# Tuning an antibody Fv against a type I restriction modification specificity protein

The target is a type I restriction modification DNA specificity domain-containing protein: MTRYRFDQIAENSTAKKKPEDSDRERYVGLEHLDPGTLEVTRWGAEVTPKGDKLLMKKGDVLFGRRRAYQKKVGIAPFDGIFSAHGMVLRPKADVVDPMFFPFFISSDMFLDEAIRVSVGSLSPTANWKDLRTLEFDLPSPGKQRELAGILSEAESLKGHYRKLLTTCDDVVKSQFGRRRCAA

The starting Fv, numbered sequentially along each chain: VH: QVQLVQSGAEVKKPGSSVKVSCKASGGTFRYYYISWVRQAPGQGLEYLGEVSMFSDYKNYNKKFKGRVTITADKSTSTAYMELSSLRSEDTAVYYCARTLLFTSTEGGPFDYWGQGTMVTVSS VL: DVVMTQSPLSLPVTLGQPASISCRSSQSLVEYDGDNYLNWFQQRPGQSPRRLIYKASNRASGVPDRFSGSGSGTDFTLKISRVEAEDVGVYYCMQSFSVRYTFGQGTKLEIK

A model of the two together, with the target as the first chain:
């Protein structure tokens, strides 16, 4: 275990652009991030978003810093634009394995600290200036790769389980009457 | 059965570049890296760097700073290593090897190796 | 970089006798949960390396049970309980505690 400041672990990418009509199909808003999963399965805007939006690249970690208690973290599914109310985080690969990094940001270890330092009563917001000085203990890169493998397998199983539950629900709706797919 | 198949032997002149391929097949796991390791004649093993086969992550041994480029074509499960500004000291067998992220029952670093690609640098 | 030092570098052994190879790291390879990020590879003459041991003591699939690994922290050992003719080759340790993997110099095992 080695102790690091958060600004030694992560880069906060602040690059922005003014959205164009073609960006509507590549927009992720905070409403598209779901607690409890890193997978982003919904995106897009009906109208071109107003105001500058964050630039994101496929694989970037998207953090819902506004109302941080909602614990919204996702992995960017493509290159595009992200809500200006969020934060685009990239791993500093010298310290944190890129495959482990999304699991670290979505962990209670990180999120509870982000919530603790949030400011504002109506929309508590985690700001980079307060996050960057937080300290965390990280295992070695070798251990991080092992954990990333285990956690990635668990994340994939959760996706399969959700798909199974959806399929069972569709069968029940199409058959008639209640049938339990899960026992 | 996992296989890593590399491109054939190459003879190169000093100052030129070489690009070696490594195609992975036969596995069921998608979360792995392809690493490159070389062995000069009669010498030990030396790590060059790696590429993720599932993300944009890459890492290079700083000893080869600016001379090595490692890339991946994820759609064909193929990794490439390019070494530029070749010198006679770069004469070696170049291996690719897999690191699987799972460690509970299988996986970990360099669980499977390619057959090796001899690169000879001579005038 | 983590320096890995093997001894001996040359190991002549009589068939059927035990062999022992030592590996020392310049820094600890043990993690908070007791796991050690040290690996052993075998390279038979004219062949690619083959993994024997991962995490210091775990035998890789298909590796005979005459091979065993032990040690923790900075000192590790590969043992062959009864050397067979097919065991001829060079043995390497490698640390995977950091992602800048480094190998020992190799130990050449020969039959007397």
């Amino acid at each position: 275990m080695t102790r690091y400041r958060f600004d030694q672990i992560a880069e906060n990418s602040t690059a922005k652009k003014k959205p164009e009509d073609s960006d509507r199909e590549r927009y992720v808003g905070l409403e598209h991030l779901d607690p409890g999963t890193l997978e982003v399965t919904r995106w897009g805007a009906e109208v071109t978003p107003k105001g500058d939006k964050l630039l994101m690249k496929k694989g970037d970690v998207l953090f819902g810093r506004r109302r941080a208690y909602q614990k919204k973290v996702g992995i960017a599914p493509f290159d595009g634009i992200f809500s200006a109310h969020g934060m685009v985080l990239r791993p500093k690969a010298d310290v944190v394995d890129p495959m482990f990094f999304p699991f670290f940001i979505s962990s209670d270890m990180f999120l509870d600290e982000a919530i603790r330092v949030s400011v504002g009563s109506l929309s508590p917001t985690a700001n980079w200036k307060d996050l960057r000085t937080l300290e965390f203990d990280l295992p070695s890169p070798g251990k991080q790769r092992e954990l990333a493998g285990i956690l990635s397998e668990a994340e994939s199983l959760k996706g399969h389980y959700r798909k199974l539950l959806t399929t069972c629900d569709d069968v029940v709706k199409s058959q008639f009457g209640r049938r339990r797919c899960a026992a | 059965q996992v296989q890593l198949v590399q491109s054939g032997a190459e003879v190169k002149k000093p100052g030129s570049s070489v690009k070696v391929s490594c195609k992975a097949s036969g596995g069921t796991f998608r979360y792995y890296y392809i690493s490159w390791v070389r062995q000069a004649p009669g010498q030990g093993l030396e790590y060059l760097g790696e590429v993720s086969m599932f993300s944009d992550y890459k890492n290079y041994n700083k000893k080869f700073k600016g001379r090595v480029t490692i890339t991946a074509d994820k759609s064909t499960s193929t990794a490439y290593m390019e070494l530029s500004s070749l010198r006679s000291e770069d004469t070696a067998v170049y291996y690719c090897a897999r690191t699987l992220l799972f460690t509970s029952t299988e996986g970990g670093p360099f669980d499977y190796w390619g057959q090796g690609t001899m690169v000879t640098v001579s005038s | 970089d983590v320096v890995m030092t093997q001894s001996p570098l040359s190991l002549p052994v009589t068939l059927g006798q035990p062999a022992s190879i030592s590996c020392r790291s310049s820094q600890s390879l043990v993690e908070y949960d007791g796991d050690n990020y040290l690996n052993w590879f075998q390279q038979r003459p004219g062949q690619s390396p083959r993994r024997l041991i991962y995490k210091a003591s775990n035998r890789a699939s298909g590796v005979p049970d005459r091979f065993s690994g032990s040690g923790s922290g900075t000192d590790f050992t590969l043992k062959i309980s009864r050397v067979e003719a097919e065991d001829v080759g060079v043995y390497y340790c490698m640390q995977s505690f950091s992602v800048r993997y480094t190998f020992g110099q190799g130990t050449k095992l020969e039959i007397k």

None of these binders has been made or tested, so every structure and binding effect is computed rather than measured.

Mutant 1. Q: If VH D56S + VL E31D were made, would it lose grip on the target? A: Yes, its predicted grip loosens sharply. VL Glu31 hydrogen-bonds to the target's Ser140 and Met1 backbone while resting against Pro139 and Lys143. The mutant has no reliable bound pose. Aspartate keeps the charge but may be too short to reach, although the swap at VH Asp56, which has no stable contact, could also contribute.

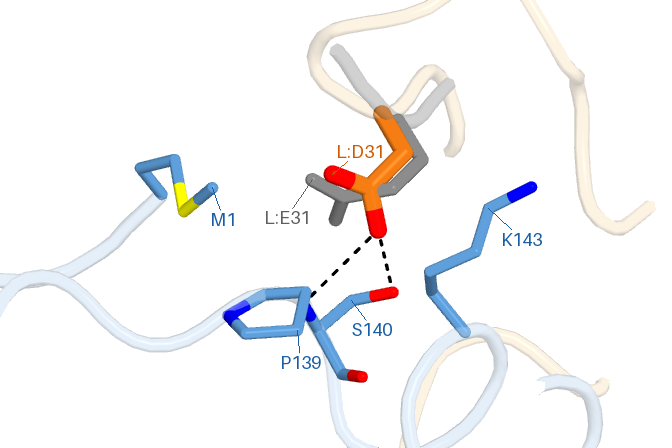
VL E31D near target Met1, Pro139, Ser140 and Lys143, with the old side chain gray, the new one orange and target residues blue. Here and below, any dashes link polar atoms that lie close in one sampled model; a bond that most other predictions lack is treated as absent in the text.

Mutant 2. Q: Does VH T103D + VL Y32F + VL Y37N leave binding intact? A: No, it severely impairs predicted binding. VL Tyr32 lies against target Met1 and Pro139, VL Tyr37 hydrogen-bonds to Lys143 and Glu146, and VH Thr103 has no regular partner. The mutant cannot be placed confidently. Losing the ring at VL 37 is a plausible cause, but it is not isolated here.

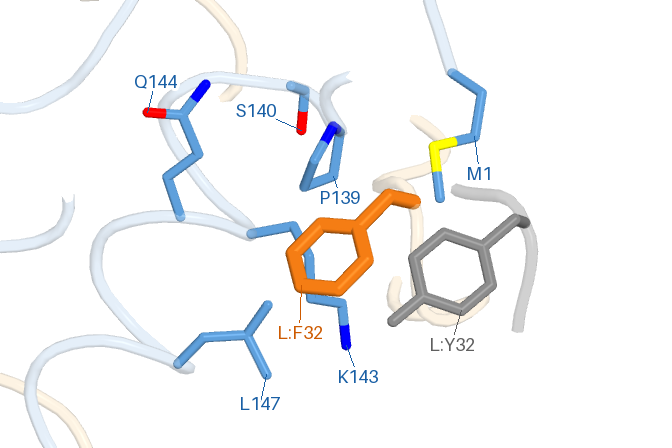
VL Y32F overlaid on the earlier pose, near target Met1, Pro139 and Lys143.

Mutant 3. Q: What does VH Y57W + VL V99E do to the interaction? A: It loosens the modelled interaction greatly. VH Tyr57 touches target Pro98 and hydrogen-bonds to Arg145, while VL Val99 sits against Pro141. No dependable pose remains, perhaps because tryptophan lacks the hydroxyl, or because glutamate puts a charge against a nonpolar proline.

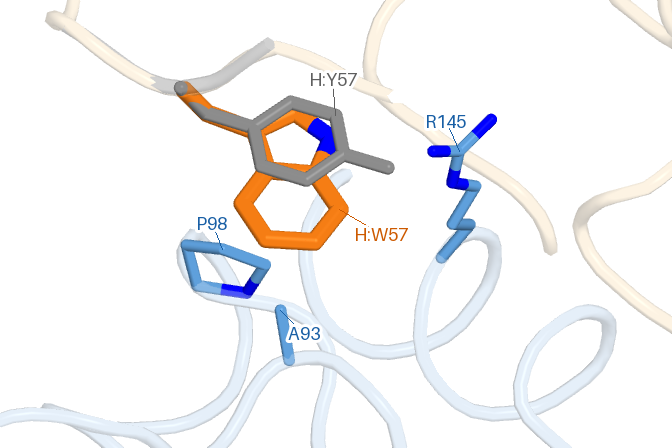
VH Y57W overlaid on the earlier pose, near target Ala93, Pro98 and Arg145.

Mutant 4. Q: Is it true that VH R30K + VH S55F would leave binding unaffected? A: No, predicted binding rises. VH Ser55 makes no lasting contact, whereas phenylalanine reaches target Pro98 and Met99. Neither residue at VH 30 engages the target steadily, so covering this hydrophobic patch is the likelier explanation. Both swaps enter the working design.

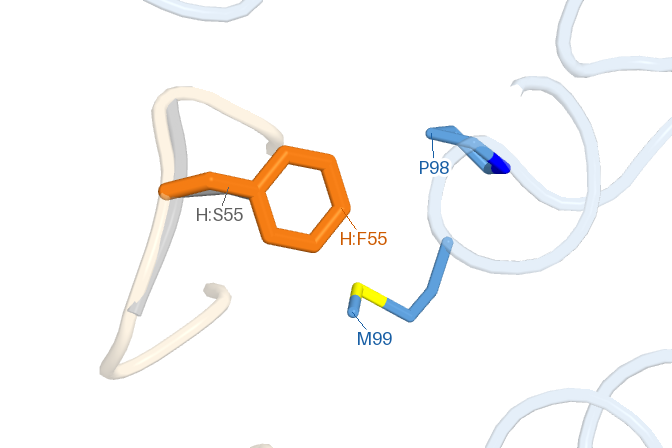
VH S55F beside target Pro98 and Met99.

Mutant 5. Q: Verdict on VH Y33E + VL D33Q? A: Strongly detrimental, by prediction. VH Tyr33 hydrogen-bonds to target Asp97 and leans on Arg145, and VL Asp33 forms a salt bridge with Lys143. The mutant finds no convincing pose. Glutamate may repel Asp97, and neutral glutamine cannot keep the salt bridge.

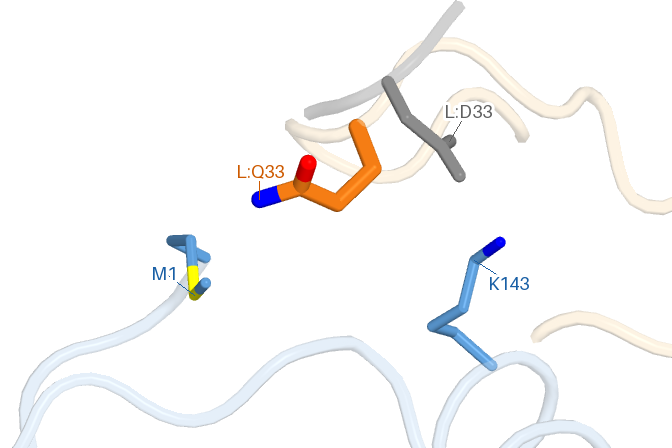
VL D33Q overlaid on the earlier pose, near target Met1 and Lys143.

Mutant 6. Q: Does VH Y33E + VL D33M raise, lower or preserve binding? A: It lowers predicted binding steeply. The same links to target Asp97 and Lys143 are at stake, and again the pose is uncertain. Both this mutant and the previous one add an acid at VH 33 and remove one at VL 33, so either change could be responsible.

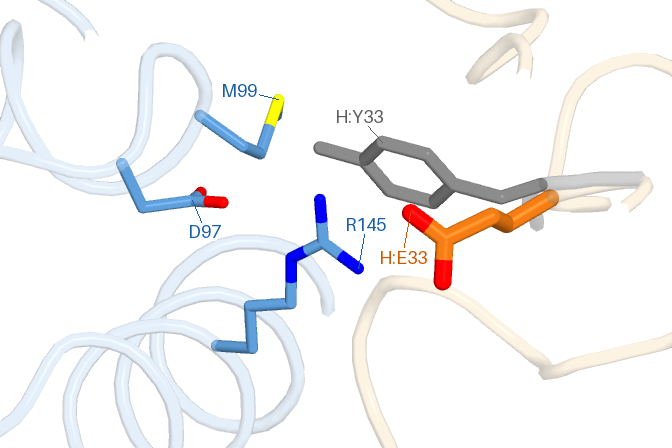
VH Y33E overlaid on the earlier pose, near target Asp97, Met99 and Arg145.

Mutant 7. Q: Would an Fv carrying VL E31W + VL Y37N + VL K55N lose its grip? A: Yes, a far looser grip is expected. VL Glu31 and VL Tyr37 supply hydrogen bonds around target Ser140, Lys143 and Glu146, and VL Lys55 pairs with the charge of Glu146. No trustworthy pose emerges, probably because so much of this polar network changes at once.

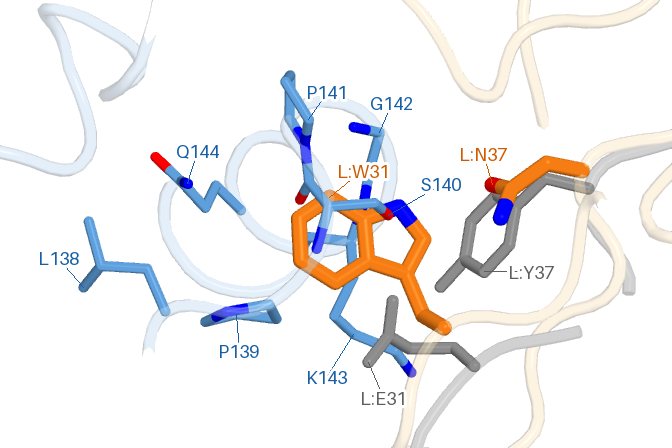
VL E31W + VL Y37N overlaid on the earlier pose, along target Leu138 to Gln144.

Mutant 8. Q: Does binding stay intact with VH L101I + VL V99I? A: No, predicted binding is impaired. VH Ile101 meets target Met99, Arg145 and Gly149 just as leucine does, and VL Ile99 keeps valine's contact with Pro141. The contacts do not explain the loss.

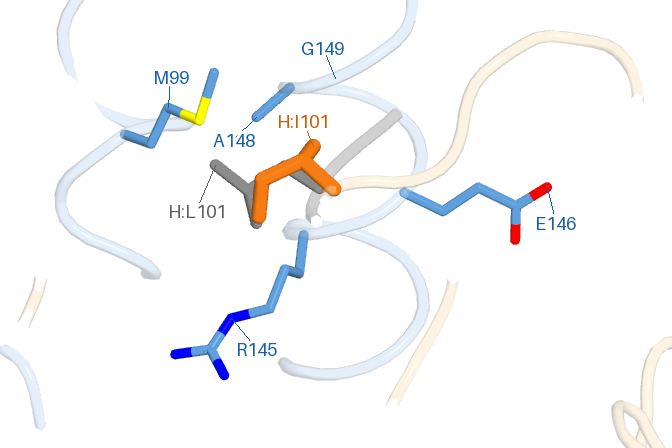
VH L101I among target Met99, Arg145, Ala148 and Gly149.

Mutant 9. Q: Say what VH Y33T + VL E31M does to the interaction. A: It makes the computed interaction much looser. The original residues hydrogen-bond to target Asp97 and Ser140 respectively, and the mutant's placement is unresolved. Threonine is probably too short to stand in for tyrosine, and methionine lacks glutamate's carboxylate.

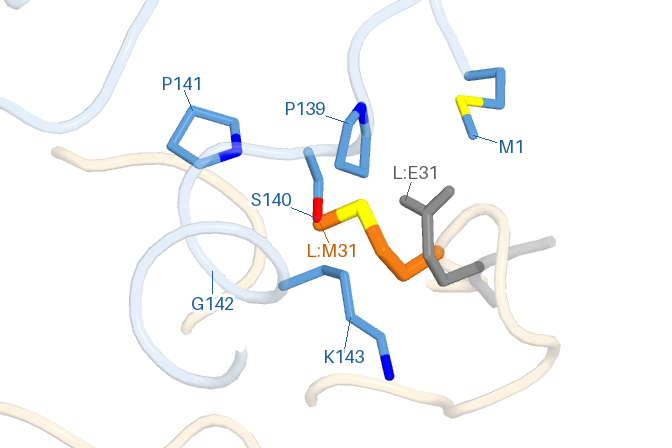
VL E31M overlaid on the earlier pose, near target Met1, Ser140 and Lys143.

Mutant 10. Q: Would VH Y33N + VH T103K leave binding unaffected? A: No, predicted binding drops. VH Asn33 touches target Met99, giving up tyrosine's hold on Asp97 and Arg145, while VH 103 still has no stable partner. The pose shifts: VH Tyr31 leaves Met99 and Ser152, VH Phe54 trades Met99 for Ser152, VH Ser52 meets Met99, and VH Phe55 reaches target Phe103. These gains apparently fail to cover the losses.

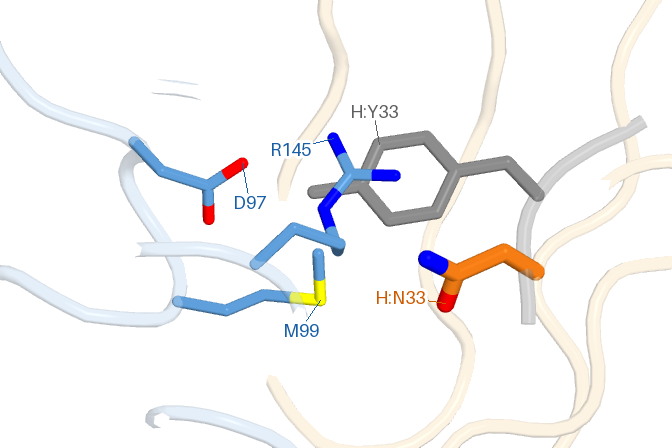
VH Y33N near target Asp97, Met99 and Arg145.

Mutant 11. Q: Verdict on VH S52L + VH T99E + VH F102W? A: Beneficial, by prediction. VH Ser52 and VH Thr99 have no consistent contacts, but VH Leu52 settles against target Pro98 and Met99, and VH Glu99 forms a salt bridge with Arg145. VH Phe102 only grazes Gly149 and Ile150, whereas tryptophan lies against Glu146. Nearby, VH Phe55 exchanges Pro98 for Ile75, and VH Phe54 leaves Met99. Added nonpolar cover and charge pairing may both help, though no single swap can take the credit. All three join the working design.

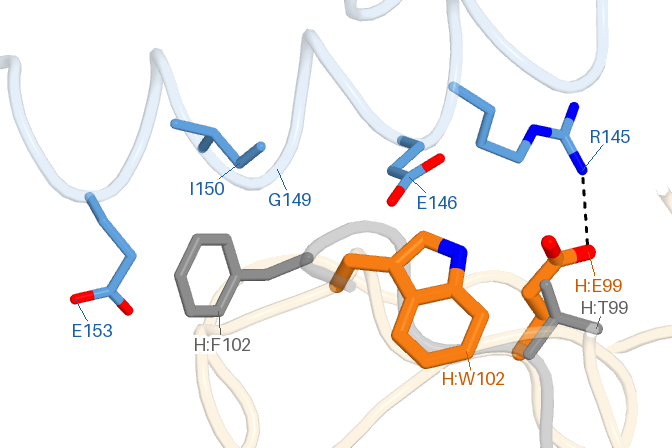
VH F102W + VH T99E near target Arg145, Glu146, Gly149 and Ile150.

Mutant 12. Q: Indicate whether VH E106G + VL Y37F raises, lowers or preserves binding. A: It roughly preserves predicted binding. VL Phe37 stays against target Gly142 and Lys143 but loses tyrosine's hydrogen bonds to Lys143 and Glu146. VH 106 has no steady contact either way. Elsewhere, VH Ser104 gains a hydrogen bond to Glu153, and VL Asp33 nears the like-charged Glu146. The hydroxyl looks dispensable, unless the new bond offsets its loss. Neither swap is kept.

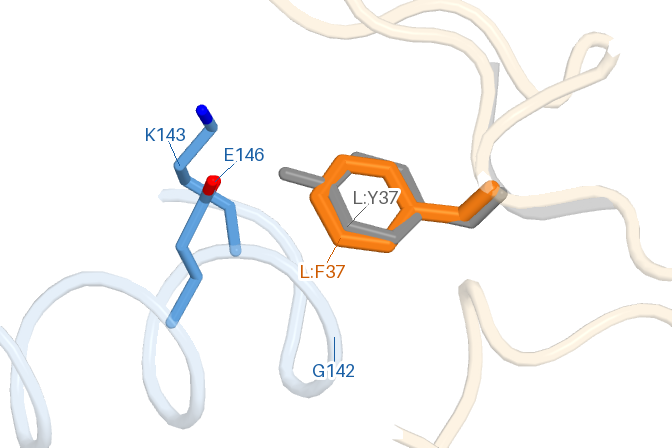
VL Y37F beside target Gly142, Lys143 and Glu146.

Mutant 13. Q: If VH Y57W + VL Y37V were made, would it lose grip? A: Yes, its modelled grip weakens drastically. VH Trp57 retains tyrosine's contacts with target Ala93 and Pro98. VL Val37 merely brushes Ser140 and Gly142, losing the ring's packing and the hydrogen bonds, and VL Glu31 slips off Pro139. Since phenylalanine is tolerated at VL 37, the missing ring is a likely cause, though tryptophan is not cleared.

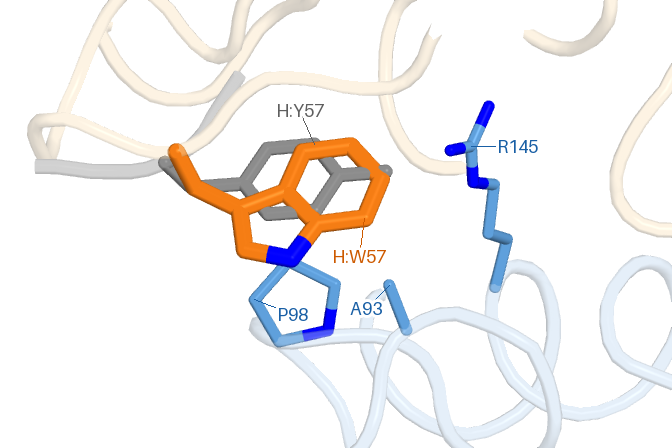
VH Y57W near target Ala93, Pro98 and Arg145.

Mutant 14. Q: Does VH L52S + VL V99I + VL Y101H leave binding intact? A: No, predicted binding suffers badly. VH Ser52 gives up leucine's contacts with target Pro98 and Met99. VL His101 scarcely reaches Arg145, to which tyrosine hydrogen-bonds. VL Ile99 keeps Pro141 but loses Asp94, and the VL Arg100 salt bridge to Asp94 also goes. VH Phe54 regains Met99 and VH Phe55 returns from Ile75 to Pro98, apparently without making up the difference.

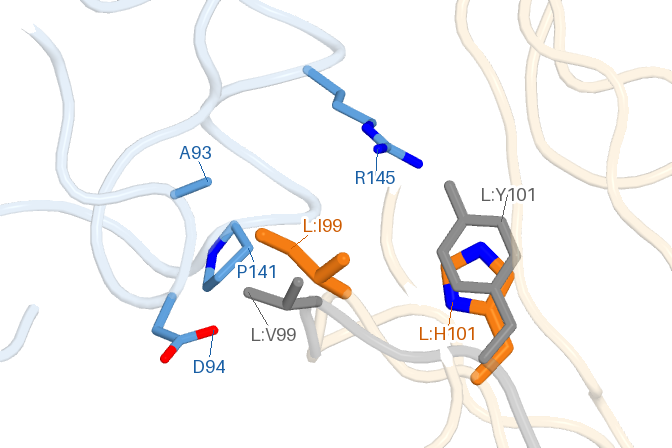
VL V99I + VL Y101H near target Asp94, Pro141 and Arg145.

The best design is mutant 11, which carries VH R30K + VH S52L + VH S55F + VH T99E + VH F102W. It is predicted to bind far better than the start, with a confidently modelled interface.

Its sequence: VH: QVQLVQSGAEVKKPGSSVKVSCKASGGTFKYYYISWVRQAPGQGLEYLGEVLMFFDYKNYNKKFKGRVTITADKSTSTAYMELSSLRSEDTAVYYCARELLWTSTEGGPFDYWGQGTMVTVSS VL: DVVMTQSPLSLPVTLGQPASISCRSSQSLVEYDGDNYLNWFQQRPGQSPRRLIYKASNRASGVPDRFSGSGSGTDFTLKISRVEAEDVGVYYCMQSFSVRYTFGQGTKLEIK

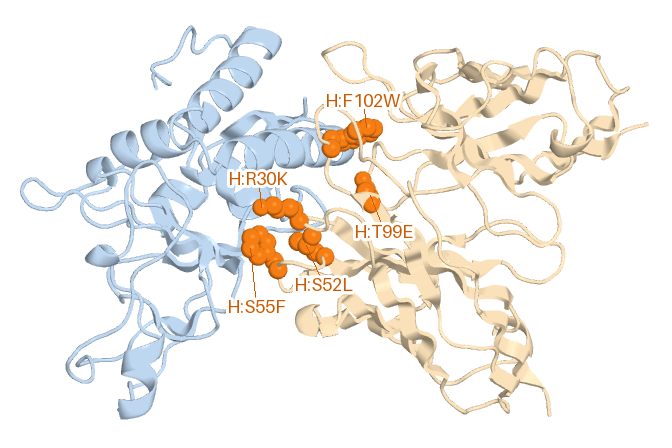
The final complex, with the target pale blue, the binder pale orange and side chains that differ from the start as orange spheres.

So what does this target want? The predictions favor hydrophobic cover around its Pro98, Met99 and Ile75, supplied by VH Leu52 and VH Phe55, with VH Leu101 spanning Met99 and the neighboring helix. They favor surrounding target Arg145 with acids at VH 50 and VH 99 and tyrosines at VL 101 and VH 33, the latter also hydrogen-bonding to Asp97.

Along target Ser140 to Glu146, they favor glutamate at VL 31, an aromatic ring at VL 37 and an acid at VL 33 facing Lys143, with VL Lys55 and VH Trp102 against Glu146.

Because the swaps come in groups, the warnings are inferences. The predictions argue against replacing VH Tyr33 or VL Glu31, shrinking VL 37, putting tryptophan at VH 57 or changing VL Val99, even to a residue as similar as isoleucine.